Interface edits in a minibinder against the Prp protease

The binder covers a largely helical surface of Prp, the ribosomal processing cysteine protease of Bacillota. A target helix rich in glycine and alanine runs through the site, with a partly hydrophobic helix on one side and strands and loops on the other.

Target sequence: MLKVQLLRKHDEPDLADPGRVPVGILVGFKVLGHAGFAEHGQDIVCAGVSALAQGALLGLQDVLGDKVSFRKQPGYLEVELDVKDAGELAPRTVLRTLELGLLSIARAYSTYIDVAYQDID

Starting binder, 75 residues in four helices: SERLEELFERIRERNSKEDIAEFMFFIAEVFAENPPGTLEELKRELRRKLEEEGFSEEQIELYLEFFEAEFEEFS

Backbone model:
Amino acid sequence: MLKVQLLRKHDEPDLADPGRVPVGILVGFKVLGHAGFAEHGQDIVCAGVSALAQGALLGLQDVLGDKVSFRKQPGYLEVELDVKDAGELAPRTVLRTLELGLLSIARAYSTYIDVAYQDID
Amino acid sequence: SERLEELFERIRERNSKEDIAEFMFFIAEVFAENPPGTLEELKRELRRKLEEEGFSEEQIELYLEFFEAEFEEFS
Repeated sequence: MLKVQLLRKHDEPDLADPGRVPVGILVGFKVLGHAGFAEHGQDIVCAGVSALAQGALLGLQDVLGDKVSFRKQPGYLEVELDVKDAGELAPRTVLRTLELGLLSIARAYSTYIDVAYQDID
Repeated sequence: SERLEELFERIRERNSKEDIAEFMFFIAEVFAENPPGTLEELKRELRRKLEEEGFSEEQIELYLEFFEAEFEEFS
């Protein structure tokens, strides 16, 4: 099974506006494991997740350069941004597209991939 | 890897600066609209989306090559 964590940071509650709901933004992600949907080289779940996750890393690096923190090994990818960088339009768009794509894969192949959120302070 | 970075650079030279997010969006659409059962079905649907968006055959082959290199490295 593939395990995906979407790293999310919430802003602080605004005491001057108690009705405002804190906004969470994605600041990174982790992908680990293998789906086991099909044999090696034919696993479309791994192929889709790889395309989205590695595409996101390259897209973030194209915009932010060395501000992108990452670790990459076979069956493992971790990417993290400072919250101020993650809030910029282009990085935010890349991570939102990643989120939507991963959720679509998880909906269709729910026994092979788990997508969860990890809130950070 | 050097291979993925080379392919990514070639994609950027021929397309806009938003090319990678656009490609990710097409992948997301394939899985949302008609989840494939095989790798060949996935590649076929991805090609179809790129053709519908007006990409040249040369650009489509570059994107598909990039896709396969990503999958190979992840595996």

Binder helices 2 and 4 lie against the central target helix, which spans roughly I44 to V63. Helix 2 also reaches the flanking target helix, from about A90 to A108. All structures and effects on binding are computed rather than measured, and may be mistaken. Each mutant is made from the current lead, the best design up to that point, and edits always refer to binder residues.

Mutant 1. F8M replaces a ring resting on target L58 and D62, and A28S alters a residue grazing target G101 and S104. The pair is predicted to be harmful. M8 keeps only L58, and binder R12 loses its salt bridge to D62. That loss may contribute, as may placing a hydroxyl near target L52.

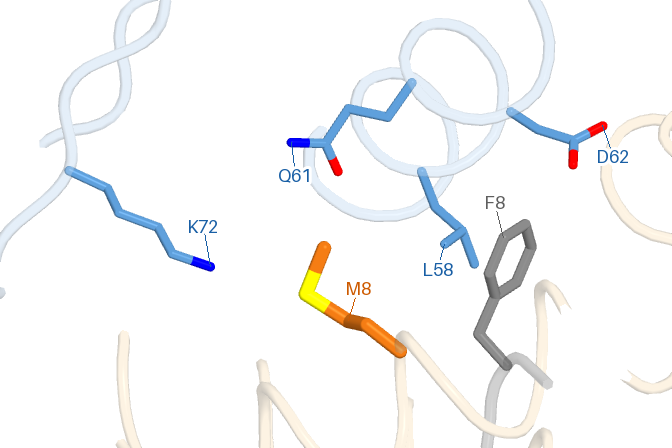
F8M beside target L58, Q61 and D62, with the old side chain gray, the new one orange and target residues blue. Throughout, dashed lines are the polar contacts of just the one model drawn; some don't hold up in repeat predictions, and the text doesn't count them.

Mutant 2. F8K, M24Q, F31V and P36V come together. F8 touches target L58 and D62, M24 sits among target L52, A56, V94, T97 and L98, and F31 and P36 both reach target Y109. The set is predicted to be very harmful. No reliable binding pose emerges, perhaps because polar side chains now face hydrophobic surface.

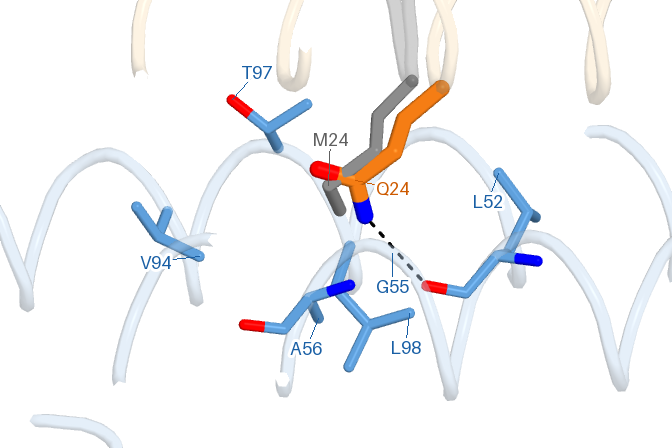
M24Q among target L52, A56, V94, T97 and L98.

Mutant 3. F31A removes a ring from target G48, I105 and Y109, while E70A shortens a residue hydrogen-bonded to target S50, Q54 and G55. Predicted to be strongly harmful, the pair leaves the binder's placement uncertain. Trimming both helices at once may remove too much support.

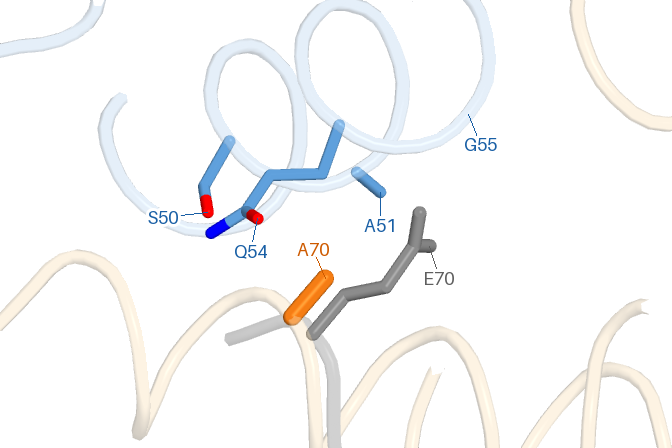
E70A beside target S50, A51, Q54 and G55.

Mutant 4. E70W replaces the same glutamate on the central target helix, and E73L replaces the salt-bridge partner of target K72. The result is predicted to be very harmful. The complex cannot be modelled confidently, though crowding by tryptophan and loss of the charge pair are plausible causes.

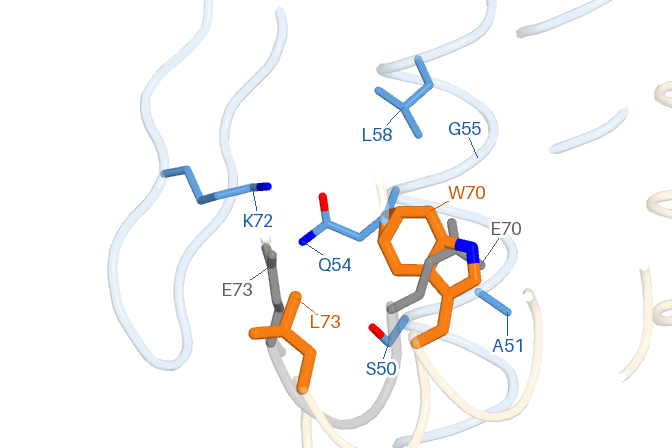
E70W and E73L near target S50, Q54 and K72.

Mutant 5. S1D changes a residue just within reach of target K72, and I20N one lying against target G55. Together they are predicted to be harmful. Neither new residue holds a steady contact, and asparagine is probably a poorer cover for the exposed glycine surface.

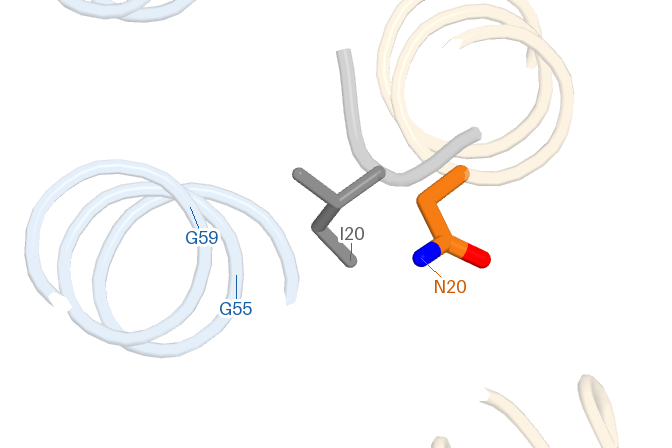
I20N opposite target G55 and G59.

Mutant 6. I20T and E70Y alter two residues that both contact target G55. The predicted effect is severely harmful, and no dependable pose remains. Tyrosine may be too bulky this close to the target backbone, although threonine could share the blame.

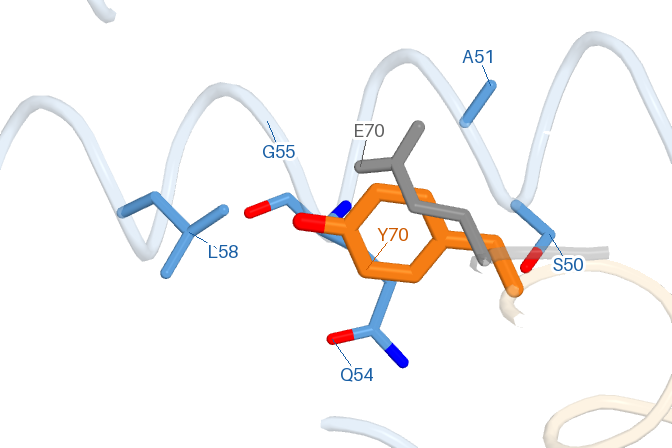
E70Y beside target S50, A51, Q54 and G55.

Mutant 7. A28T and T38I enlarge residues that only brush the target, the former at G101 and S104 and the latter at I44. This mutant is predicted to be very harmful and lacks a trustworthy pose. Such light original contacts do not explain the size of the effect.

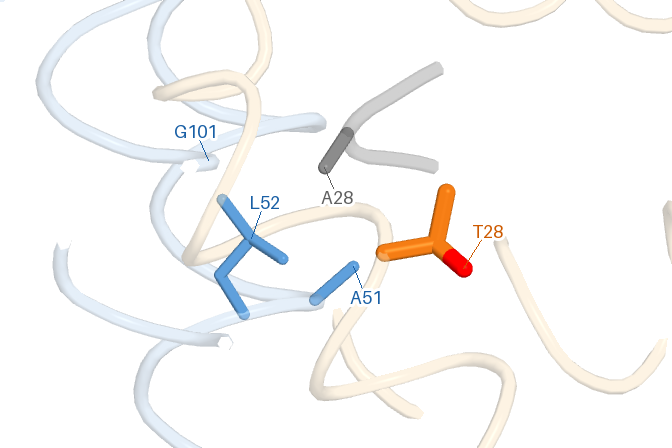
A28T superimposed on the current lead's pose, near target A51, L52 and G101.

Mutant 8. I27F enlarges a residue on target A51 and L52, and F71Y adds a hydroxyl to a ring against target G41, D43, C46 and A47. The combination is predicted to be harmful. F27 gains target G48 and Y71 hydrogen-bonds to the target loop backbone, but binder M24 and F74 lose target V94 and C46, respectively. Added bulk may disturb packing elsewhere.

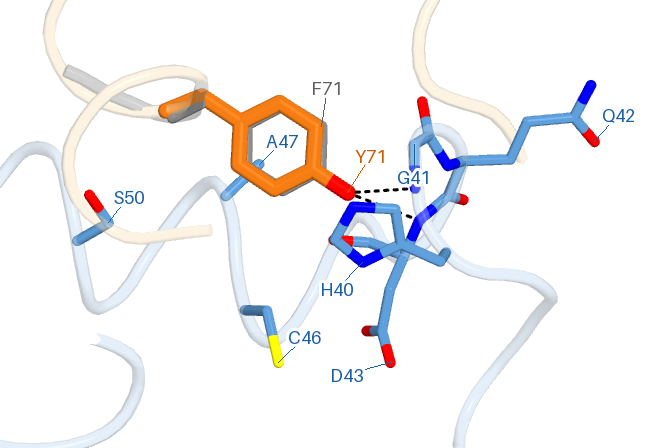
F71Y beside target G41, Q42, D43, C46 and A47.

Mutant 9. I27V trims the side chain on target A51 and L52, while P36Y replaces a loop proline that shares a backbone hydrogen bond with target Y109. The pair is predicted to be highly harmful. With no convincing pose to inspect, a change in loop shape is only a possible explanation.

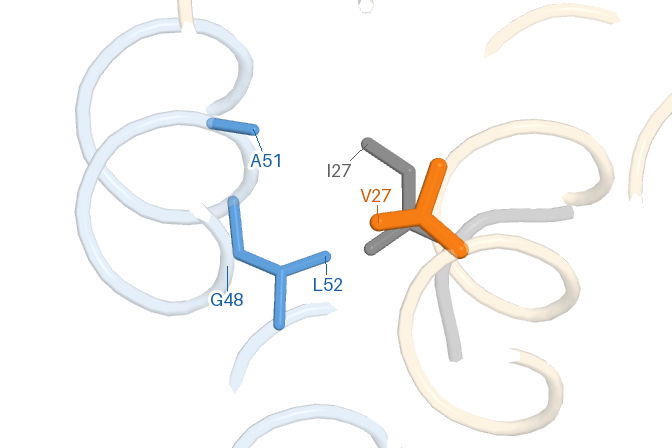
I27V facing target G48, A51 and L52.

Mutant 10. F67N removes a ring from target A47 and A51, and E70R reverses the charge beside target S50 and Q54. A very harmful effect is predicted, with the binding mode unresolved. Asparagine likely covers the alanines poorly, and arginine may lack room.

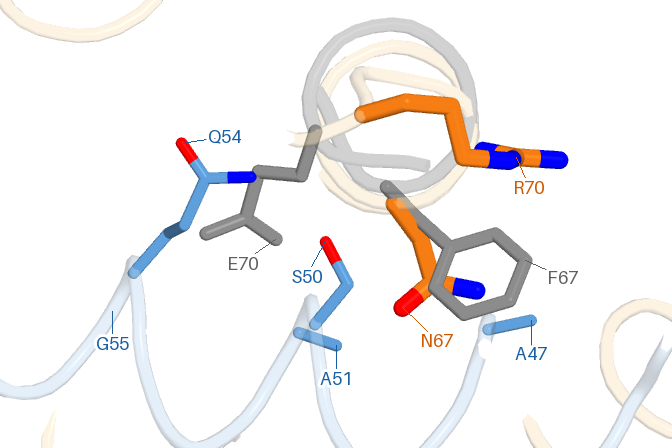
E70R and F67N superimposed on the current lead's pose, near target A47, S50, A51 and Q54.

Mutant 11. I27V and E70S shorten residues facing the central target helix, at A51 and L52 and around Q54, respectively. The pair is predicted to be very helpful and becomes the current lead. V27 retains L52, S70 keeps backbone hydrogen bonds with target S50 and Q54, and binder L4, F66 and F74 gain target Q54, G55 and Y76, respectively. Smaller side chains may let the helices seat better, though neither edit is tested alone.

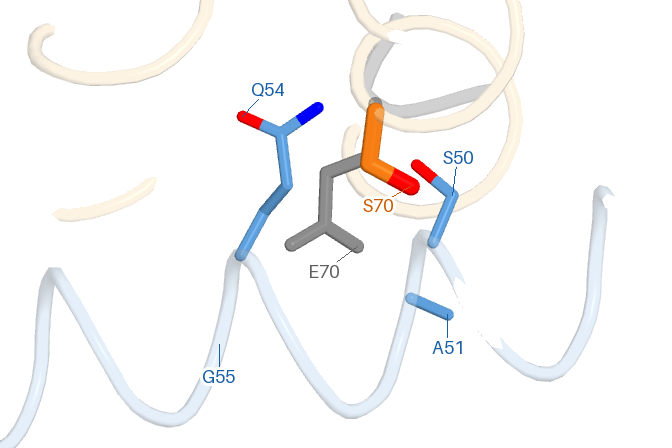
E70S beside target S50, A51, Q54 and G55.

Mutant 12. F8M, F31A and S70A alter contacts around target L58, I105 and Q54, respectively, and E52D changes a residue with no steady target contact. The set is predicted to be strongly harmful. A31 keeps I105 and forms a backbone hydrogen bond with target Y109, but the ring's packing on target G48 and Y109 disappears. Binder R12 also loses its salt bridge, as in mutant 1, and these losses may add up.

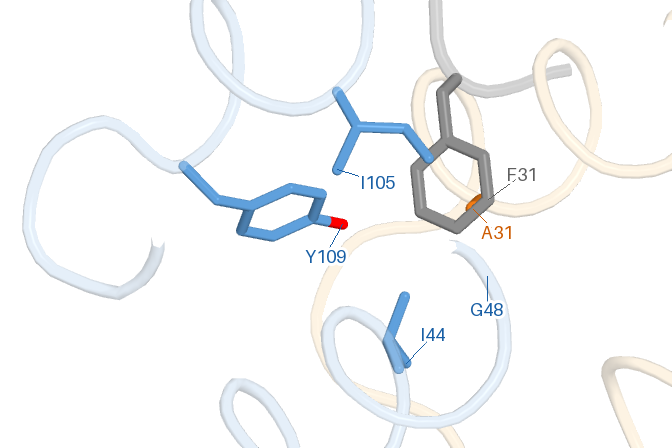
F31A near target I44, G48, I105 and Y109.

Mutant 13. K17F replaces a lysine that scarcely meets target D62, and L39I reshapes a side chain on target I44. Predicted to be helpful, both edits join the current lead. F17 reaches target V63, A90 and T93 and makes a backbone hydrogen bond with D62, while I39 adds target Q42. Wider coverage at both ends of the site is the likely benefit.

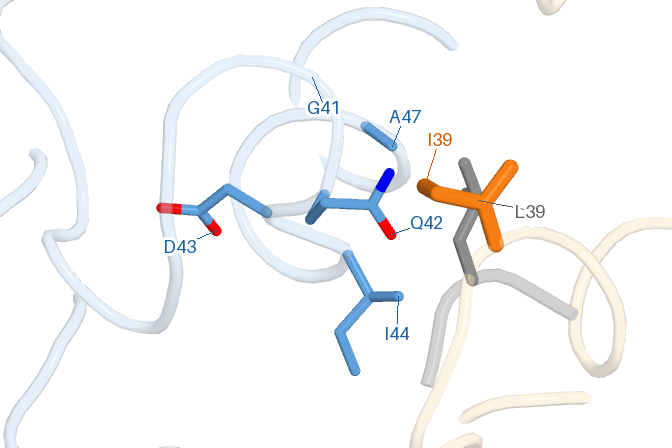
L39I beside target Q42, D43 and I44.

Mutant 14. F17L exchanges the ring on target V63, A90 and T93, and S75N alters the terminal residue on target H40. The change is predicted to be harmless but brings no clear gain, so the current lead stays. L17 covers target G59, V63, A90 and V94, and N75 retains H40. The patch around V63 seems to accept either hydrophobic side chain.

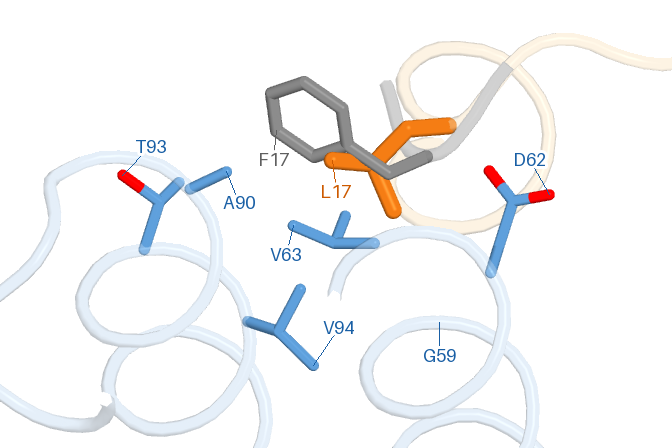
F17L among target G59, V63, A90, T93 and V94.

Mutant 15. A21L, A32T and L42F enlarge residues that skim target T97, S104 and I44, respectively, while F31A removes the ring from target I44, G48, I105 and Y109. The combination is predicted to be helpful and is carried forward. L21 rests on target V94 and T97, T32 on target S104, I105 and A108, and F42 on target I44 and G48. A31 keeps I105 and gains a backbone hydrogen bond with Y109. F42 and T32 may take over the ring's role, which would explain the contrast with mutants 3 and 12.

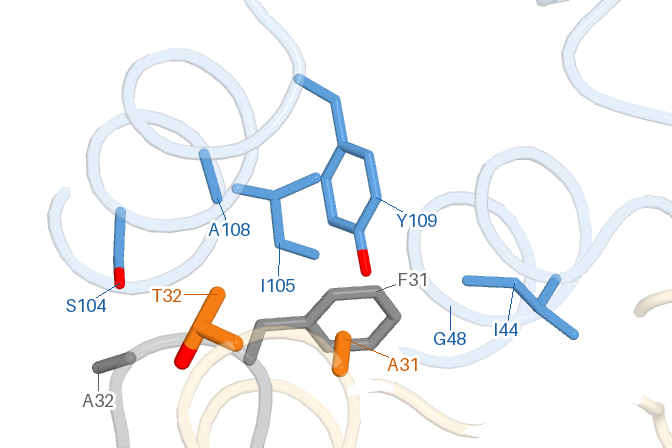
F31A and A32T near target G48, S104, I105, A108 and Y109.

Mutant 16. L21H changes the residue on target V94 and T97, and S70Q lengthens the one on target S50 and Q54. These edits are predicted to be harmful. H21 and Q70 hydrogen-bond to T97 and S50, respectively, yet binder A28, T32 and P36 each lose a target contact. The new bonds may not repay the cost of burying polar groups and shifting the fit.

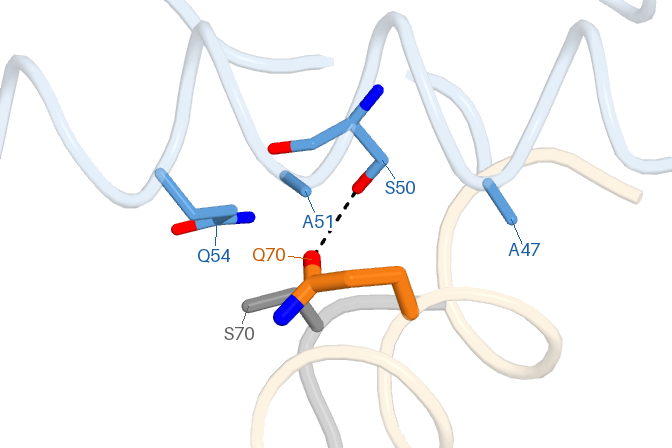
S70Q beside target A47, S50, A51 and Q54.

The best design is mutant 15, which is predicted to be far better than the start and has a confidently modelled interface. It carries K17F, A21L, I27V, F31A, A32T, L39I, L42F and E70S.

Final sequence: SERLEELFERIRERNSFEDILEFMFFVAEVATENPPGTIEEFKRELRRKLEEEGFSEEQIELYLEFFEASFEEFS

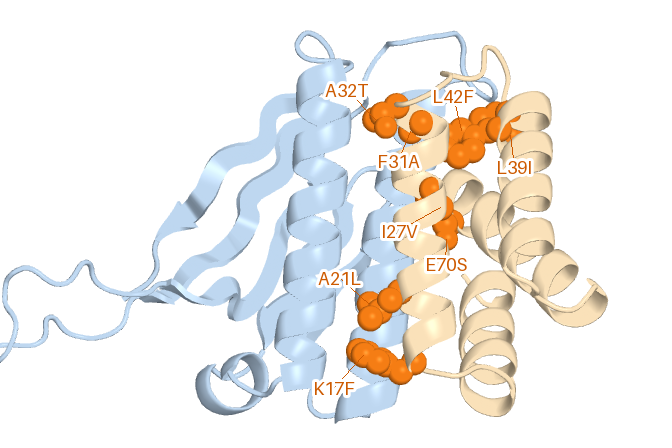
The final complex, with the target pale blue, the binder pale orange and side chains that differ from the start as orange spheres.

The predictions favor compact side chains directly against the central target helix, as in the binder's V27 and S70 pairing, surrounded by larger hydrophobic ones. Binder F8, I20 and F66 cover target L58, M24 bridges the two target helices, F67 and F71 cover target A47, and F74 reaches target L2 and V31. At the rim, binder E73 pairs with target K72.

They also favor extending the nonpolar coverage, with phenylalanine or leucine at binder position 17, leucine at 21, and I39 and F42 around target I44. Alanine at binder position 31 is favored only in the combination that includes L21, T32 and F42. Because every mutant combines edits, the warnings are tentative: avoid aromatic or long side chains at binder position 70, extra bulk at 27 and 28, polar replacements at 8, 20, 21, 24 and 67, and loss of P36.